User: A phenylalanine is the only aromatic residue at this nanobody's site on the ATP synthase epsilon chain. How does the binder sit around it?

Target: MPTMRVAVVSPEEKVWEGEANFVLATTTDGDLGVWPRHVPLLGVLKDGADVKVETPGGDLLYTVGGGFISVTHDGVSILAESAALKA

Starting nanobody: QVQLQESGGGLVQPGGSLRLSCAASGFTFSTYDMSWVRQAPGEGREWVSFIMYDGSGTYYADSVKGRFTIARDNVKNTLYLLMDSLKSDDTAVYYCAKLDWSSEGSLDIYWGQGTQVTVSS

Predicted complex (target, then binder):
């Protein structure tokens, strides 16, 4: 299964980084699904949005305090003001 | 080696304007996404703005949207933050940040030394 690099960061710390096969993020324009080799984009995250990171080892679900998602050829960055793992 | 040098901060009255600059060297500036981050006294850091390497996309925190403009000059290797309608809540040290996906697949963030912006009546 193909994977992509994903980082969940706040201005204070790198909250999580690893390989993922899918990211689902709630943006101001609706839900956004990102898979490996997705076209580049920039999305604005709702305050209190969920960001789900699906990895080969299991799913991670974060609640973010706002921010944005940056999709590039090199990786996917969730640049959040805060991020908390829900489980 | 990566060097980021912020300048343009200062003391300004509410409603005033400032232009921050970040001179970049030691890397190919035009191939990296860049961001401004600020830290108010006694507070944690806050994302202010972000710009894609080619300038095709930008992001602004809600607290600054409509008042701040991020720009880049890839010929002069300089990142800018144009700040209008400044408020006391904008008082902070402003940092230039380089976002770098390494060849090892890790996101590295390089920070400048910061420039102080003080908005007071």
């Amino acid at each position: 299964m193909p994977t992509m690099r994903v980082a969940v960061v706040s201005p204070e710390e790198k909250v999580w980084e690893g390989e993922a096969n899918f990211v689902l993020a709630t943006t101001t324009d609706g839900d956004l699904g990102v898979w490996p080799r997705h076209v580049p984009l920039l999305g604005v995250l709702k305050d209190g949005a969920d960001v789900k990171v699906e990895t080969p080892g299991g799913d991670l679900l974060y609640t973010v305090g706002g921010g944005f998602i940056s999709v590039t050829h090199d990786g996917v960055s969730i640049l959040a003001e805060s991020a908390a793992l829900k489980a | 080696q990566v060097q980021l040098q912020e300048s343009g901060g200062g003391l300004v009255q509410p409603g005033g304007s400032l232009r921050l600059s970040c001179a970049a060297s030691g890397f190919t500036f035009s191939t990296y996404d860049m961001s401004w981050v600020r830290q108010a006294p006694g507070e944690g850091r806050e994302w202010v703005s972000f710009i894609m390497y080619d300038g095709s996309g930008t992001y602004y925190a809600d607290s600054v949207k409509g008042r701040f403009t991020i720009a880049r000059d890839n010929v002069k290797n300089t990142l800018y933050l144009l700040m209008d309608s400044l408020k006391s809540d904008d008082t902070a040290v402003y940092y230039c940040a380089k976002l770098d996906w390494s060849s090892e697949g890790s996101l590295d963030i390089y920070w400048g030394q910061g420039t102080q912006v003080t908005v007071s009546s």

Reply: Every structure and binding verdict here comes from computation, not experiment. With each chain numbered sequentially, that residue is target F68, touched by F50 and Y59 of the binder's CDR2 loop. In CDR3, W101 and L107 lie against the target's strands, while framework W47 covers target P11 and L79.

User: Is G57A+Y59R a poorer binder than the start?

Reply: No, it is predicted to be about equivalent, so the start remains the current lead. Arginine keeps tyrosine's contacts with target V44 and F68, loses G67 and hydrogen-bonds to the L42 backbone, perhaps an even trade. Alanine, like glycine, only grazes target L42.

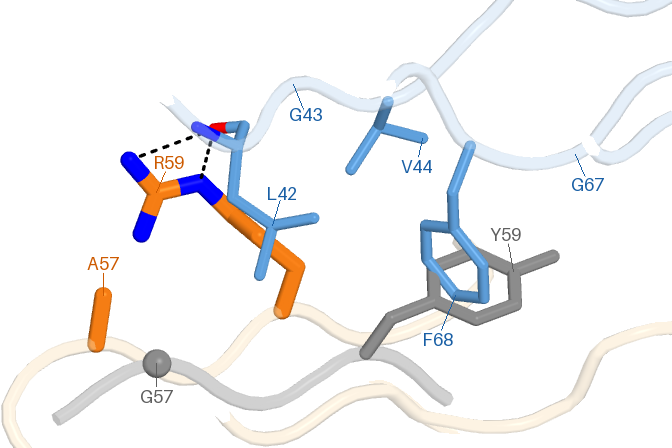
G57A+Y59R near target L42, V44 and F68, with old side chains gray, new ones orange and target residues blue. Dashes in these pictures mark polar contacts in a single prediction; the text follows the consensus of the predictions, so the two can differ.

User: If T58Y+S106A is the only difference, does binding stay the same?

Reply: No, predicted binding decreases. Alanine lacks the hydroxyl that bonds S106 to target K14 and E17, a charged pair that may prefer a small polar neighbor. Either residue at binder position 58 hardly reaches target L42.

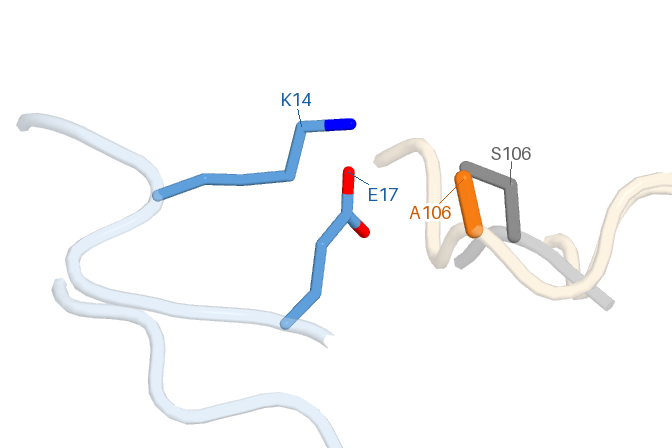
S106A beside target K14 and E17.

User: Sort M52F+G57M: stronger binder, weaker binder or no change.

Reply: Stronger in the predictions, and it becomes the current lead. M52 has no stable contact, whereas phenylalanine rests on target P40, L42 and T72. Methionine at 57 reaches target L41 and L42. Covering this nonpolar patch plausibly outweighs W101's lost hydrogen bond to target S77.

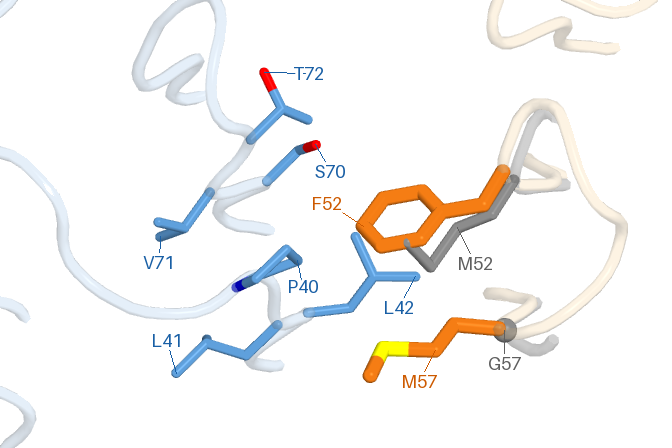
M52F+G57M with target P40, L41, L42 and T72.

User: I'm curious whether M57V+S106H holds the target more firmly than the current lead.

Reply: No, far less firmly, as modelled. The shorter valine loses target L41, histidine bonds to target E17 but not K14, and binder F52 leaves target T72. Either mutation could be responsible.

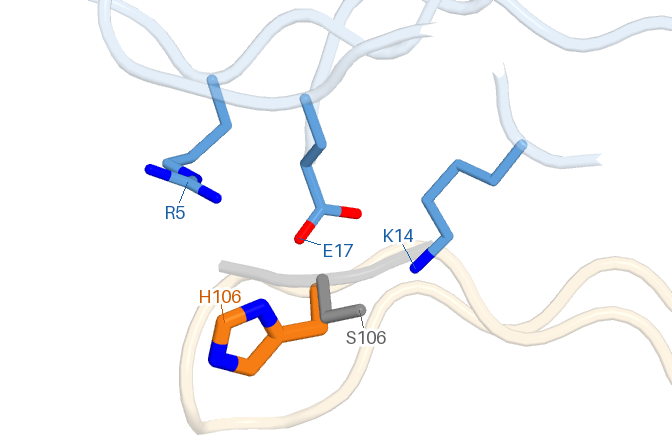
S106H among target R5, K14 and E17.

User: Consider W101H+S102I. Does it raise, lower or preserve binding?

Reply: It sharply lowers predicted binding. In the current lead, W101 spans target R5 to A7 and D74 to V76, and S102 makes a backbone hydrogen bond with target R5. The variant cannot be placed reliably, so losing tryptophan's broad ring is only a possible explanation.

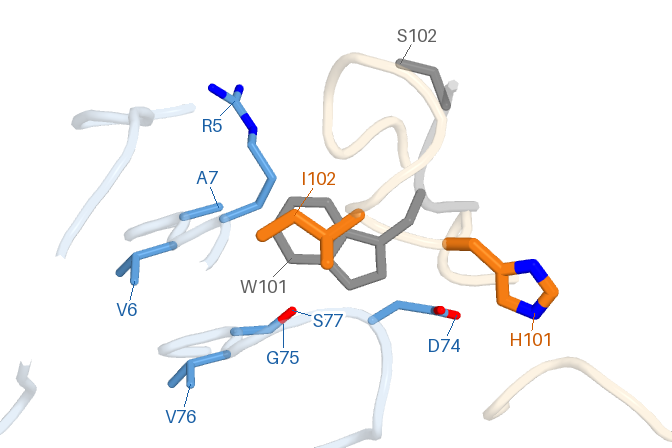
W101H+S102I with target R5, A7, D74 and S77.

User: Is M57Y+Y59M+S102N a poorer binder than the current lead?

Reply: Yes, it is predicted to be poorer. Y57 loses target L41, M59 swaps target G67 for L42, and N102 drops the backbone bond with target R5. Gains elsewhere, including W101's bond to target S77, apparently fail to compensate.

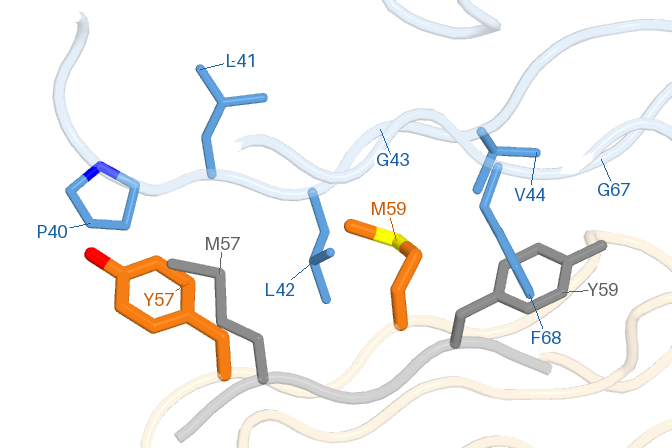
M57Y+Y59M near target L41, L42, V44 and F68.

User: With F50V+L107Y as the only difference, does binding remain the same?

Reply: No, computed binding falls. Y107 adds target S77 and L79 to leucine's contacts, but V50 loses target S70 and L79, and binder M57 leaves target L42. Valine may be too small for this central position.

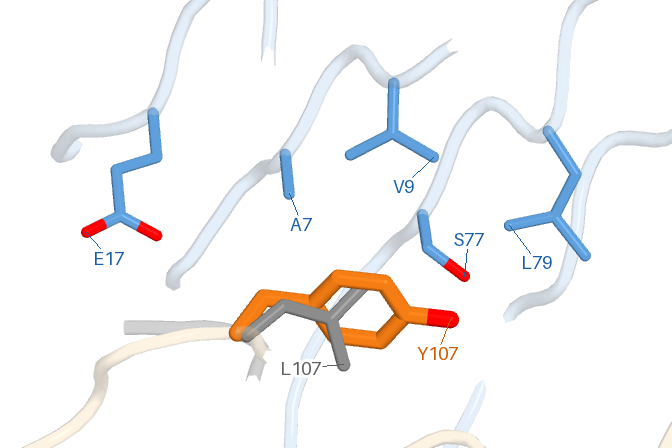
L107Y with target A7, V9, S77 and L79.

User: Where does Y59I+G105V belong: stronger, weaker or unchanged?

Reply: Stronger, by prediction, and both mutations carry forward. Isoleucine keeps target V44 and F68 and exchanges G67 for L42 and G43, suggesting that a compact, branched hydrophobe fits this strand well. V105 only brushes target R5, though W101 gains hydrogen bonds to target R5 and S77. Neither mutation is tested alone.

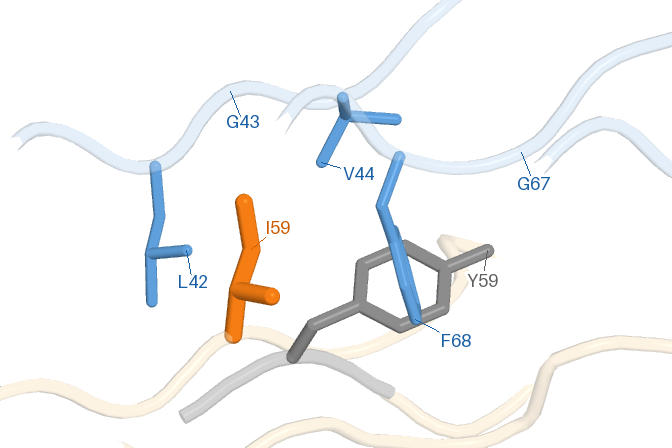
Y59I against target L42, G43, V44 and F68.

User: I wonder whether F50Y+L99W+W101G leaves the target more firmly bound.

Reply: No, the modelled hold is far weaker. Y50 adds a hydrogen bond to target S70, and W99 extends from target L79 to V9 and S77. Glycine, however, gives up nearly everything W101 touches, which probably outweighs those gains.

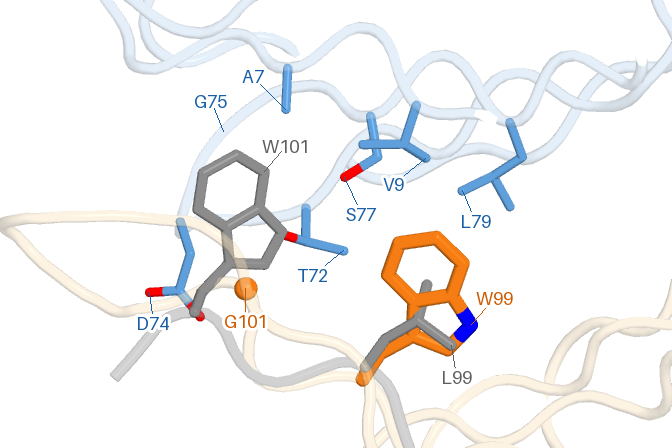
L99W+W101G with target V9, D74, S77 and L79.

User: Take L99I+V105G+D108E. Is binding raised, lowered or preserved?

Reply: Predicted binding is raised, making this the current lead. The restored G105 forms a backbone hydrogen bond with target R5, while binder W101 and S103 lose theirs. I99 gives up target L79, and E108 keeps aspartate's salt bridge to target K14. These exchanges do not clearly explain the gain.

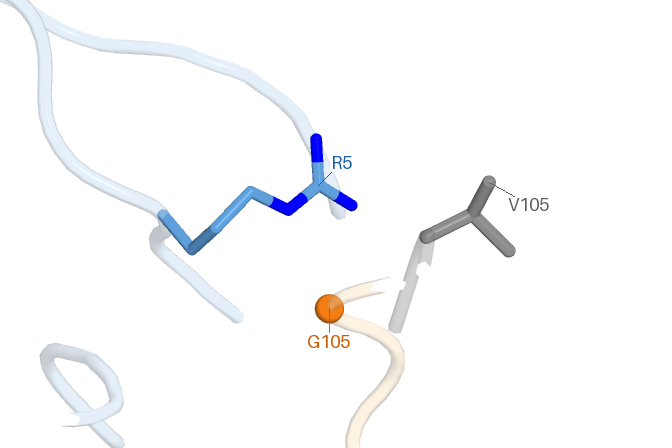
V105G beside target R5.

User: Does L107K+E108D make a poorer binder?

Reply: Yes, far poorer in the predictions. L107 lies on target A7 and V9 and makes backbone bonds with K14 and E17, while lysine keeps no stable contact. Its charge probably suits that nonpolar spot badly. D108 still pairs with target K14, but S106 loses its bond there.

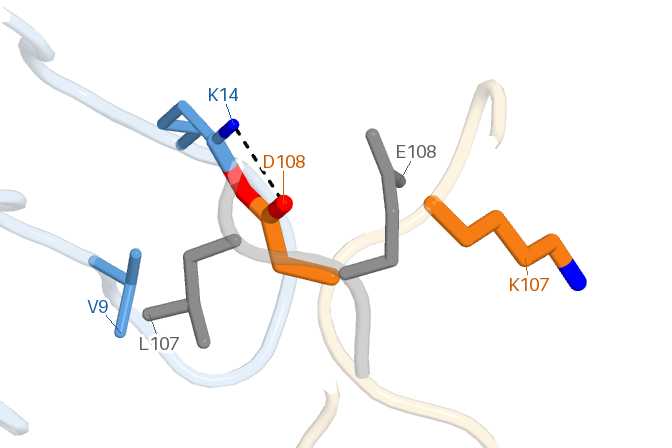
L107K+E108D near target V9 and K14, with the old binder laid onto the new pose.

User: If only F50S+W101D differs, is binding unchanged?

Reply: No, it is predicted to drop steeply. Small polar groups replace the ring on target L42, F68 and L79 and the ring on target A7 and G75. Lost hydrophobic packing is a likely cause, but there is no trustworthy pose to inspect.

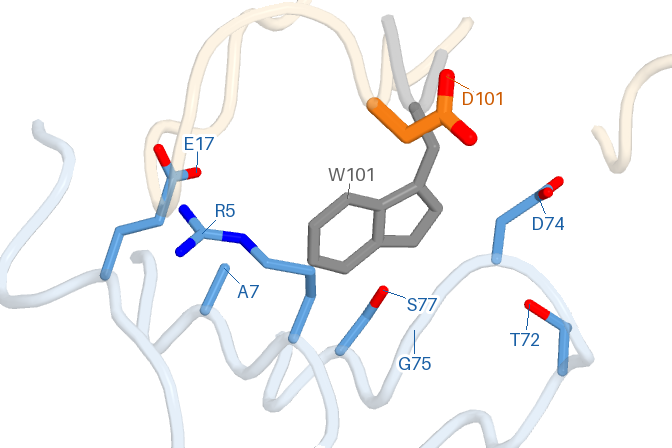
W101D near target R5, A7 and D74, with the variant laid onto the earlier design's pose.

User: Classify S106T+E108D as stronger, weaker or no change.

Reply: Essentially no predicted change, so the current lead stays. D108 retains the salt bridge to target K14. Threonine rests against target E17 without serine's hydrogen bonds to K14 and E17, so those bonds appear dispensable when a similar small residue fills the space.

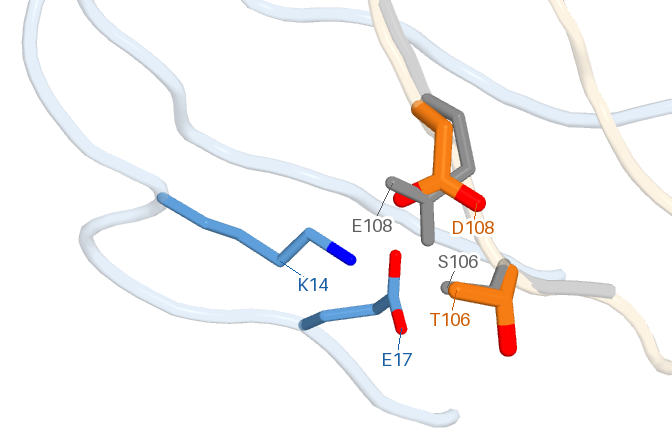
S106T+E108D beside target K14 and E17.

User: I'd like to know whether F52H+I59Y+W101L grips the target more firmly.

Reply: No, its expected grip is far looser. The mutations alter the residues covering target P40, V44 and A7 all at once, and the resulting placement is uncertain. Leucine may be too small to replace W101, but its share cannot be separated.

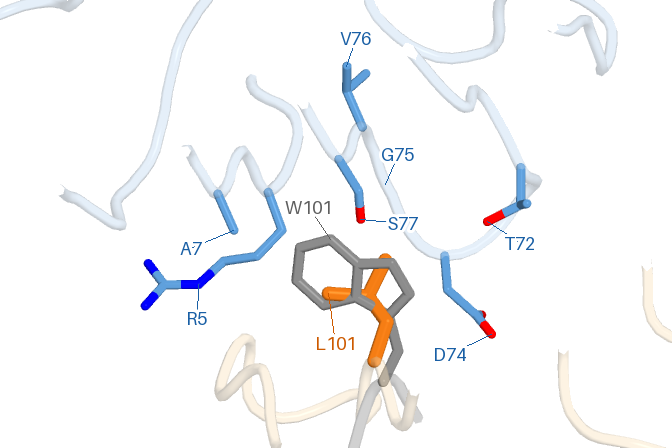
W101L with target R5, A7, G75 and S77.

User: Consider I59Y+E108D. Does binding rise, fall or hold?

Reply: Computed binding falls. Tyrosine trades target L42 and G43 for G67, and D108 now only skims target K14. Since E108D is tolerated alongside S106T, tyrosine is the likelier cause, though the lost salt bridge may contribute.

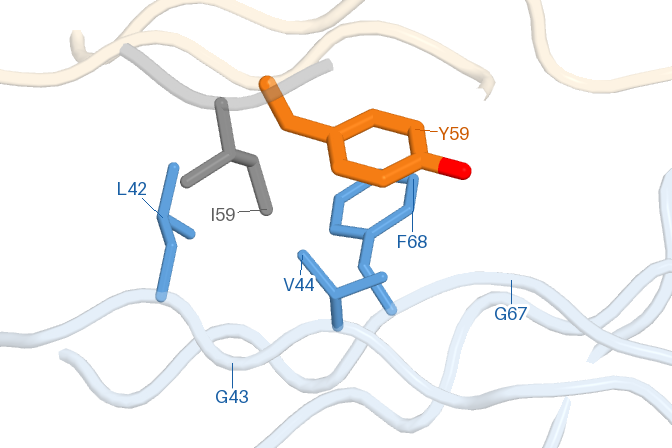
I59Y among target L42, G43, G67 and F68.

User: Is M57L+I59Y a poorer binder than the current lead?

Reply: Yes, poorer as modelled. Leucine keeps target L42 and shifts from P40 to L41. Tyrosine again loses target L42 and G43, and binder W47 again loses its bond to the target L79 backbone. The repeated pattern suggests that isoleucine suits position 59 better.

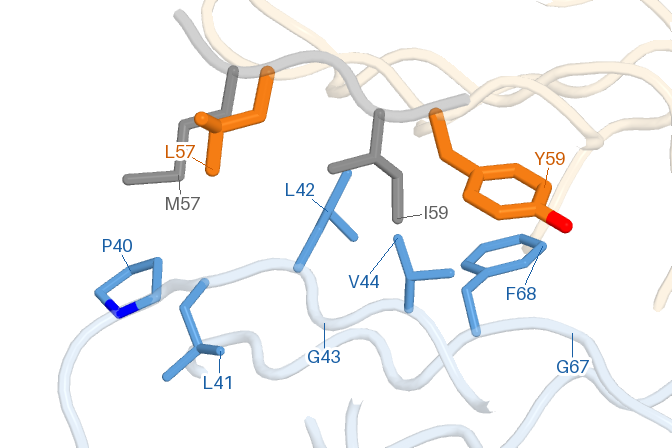
M57L+I59Y near target P40, L41, L42 and G43.

User: If S35D+F52W is the sole difference, does binding hold steady?

Reply: No, predicted binding decreases greatly. Tryptophan gains target L41 but loses T72, and E108's salt bridge to target K14 disappears. S35 has no stable contact, whereas aspartate brings a charge near nonpolar target L79, which may be costly.

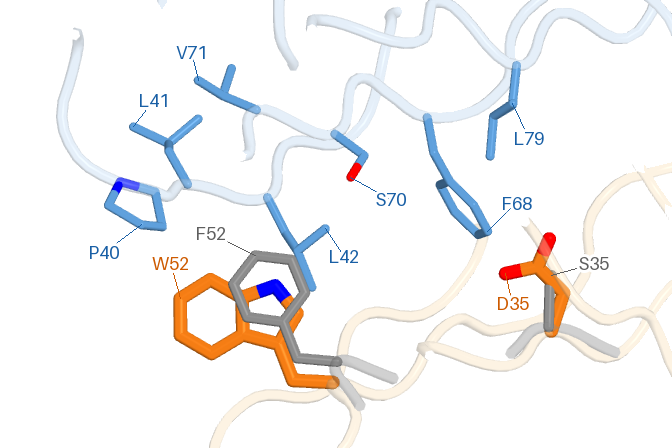
S35D+F52W with target P40, L41, L42 and L79.

User: Which design ranks highest across the trials?

Reply: The current lead, which differs from the start by M52F+G57M+Y59I+L99I+D108E. It is predicted to bind far better than the start, with a confidently modelled interface.

Its sequence: QVQLQESGGGLVQPGGSLRLSCAASGFTFSTYDMSWVRQAPGEGREWVSFIFYDGSMTIYADSVKGRFTIARDNVKNTLYLLMDSLKSDDTAVYYCAKIDWSSEGSLEIYWGQGTQVTVSS

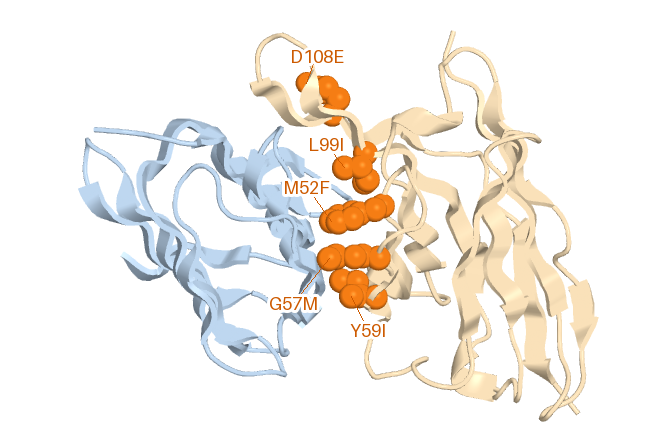
The final complex, with the target pale blue, the binder pale orange and side chains that differ from the start as orange spheres.

User: What does this target want from a binder?

Reply: The predictions favor broad hydrophobic coverage with polar contacts at its edge. In CDR2, that means aromatic F50 over target F68 and L79, with F52, long, flexible M57 and branched I59 around target L42. In CDR3, they favor the large ring of W101 across target A7 and G75, and nonpolar L107 on target A7 and V9. Framework W47 covers target P11 and L79 to E81, though no trial varies it. Near target K14 and E17, serine or threonine suits binder position 106, with an acidic residue at 108.

They disfavor variants that replace W101, shrink F50, put a charge at binder position 35 or 107, or return position 59 to tyrosine. Every trial combines mutations, so each single-position preference remains an inference.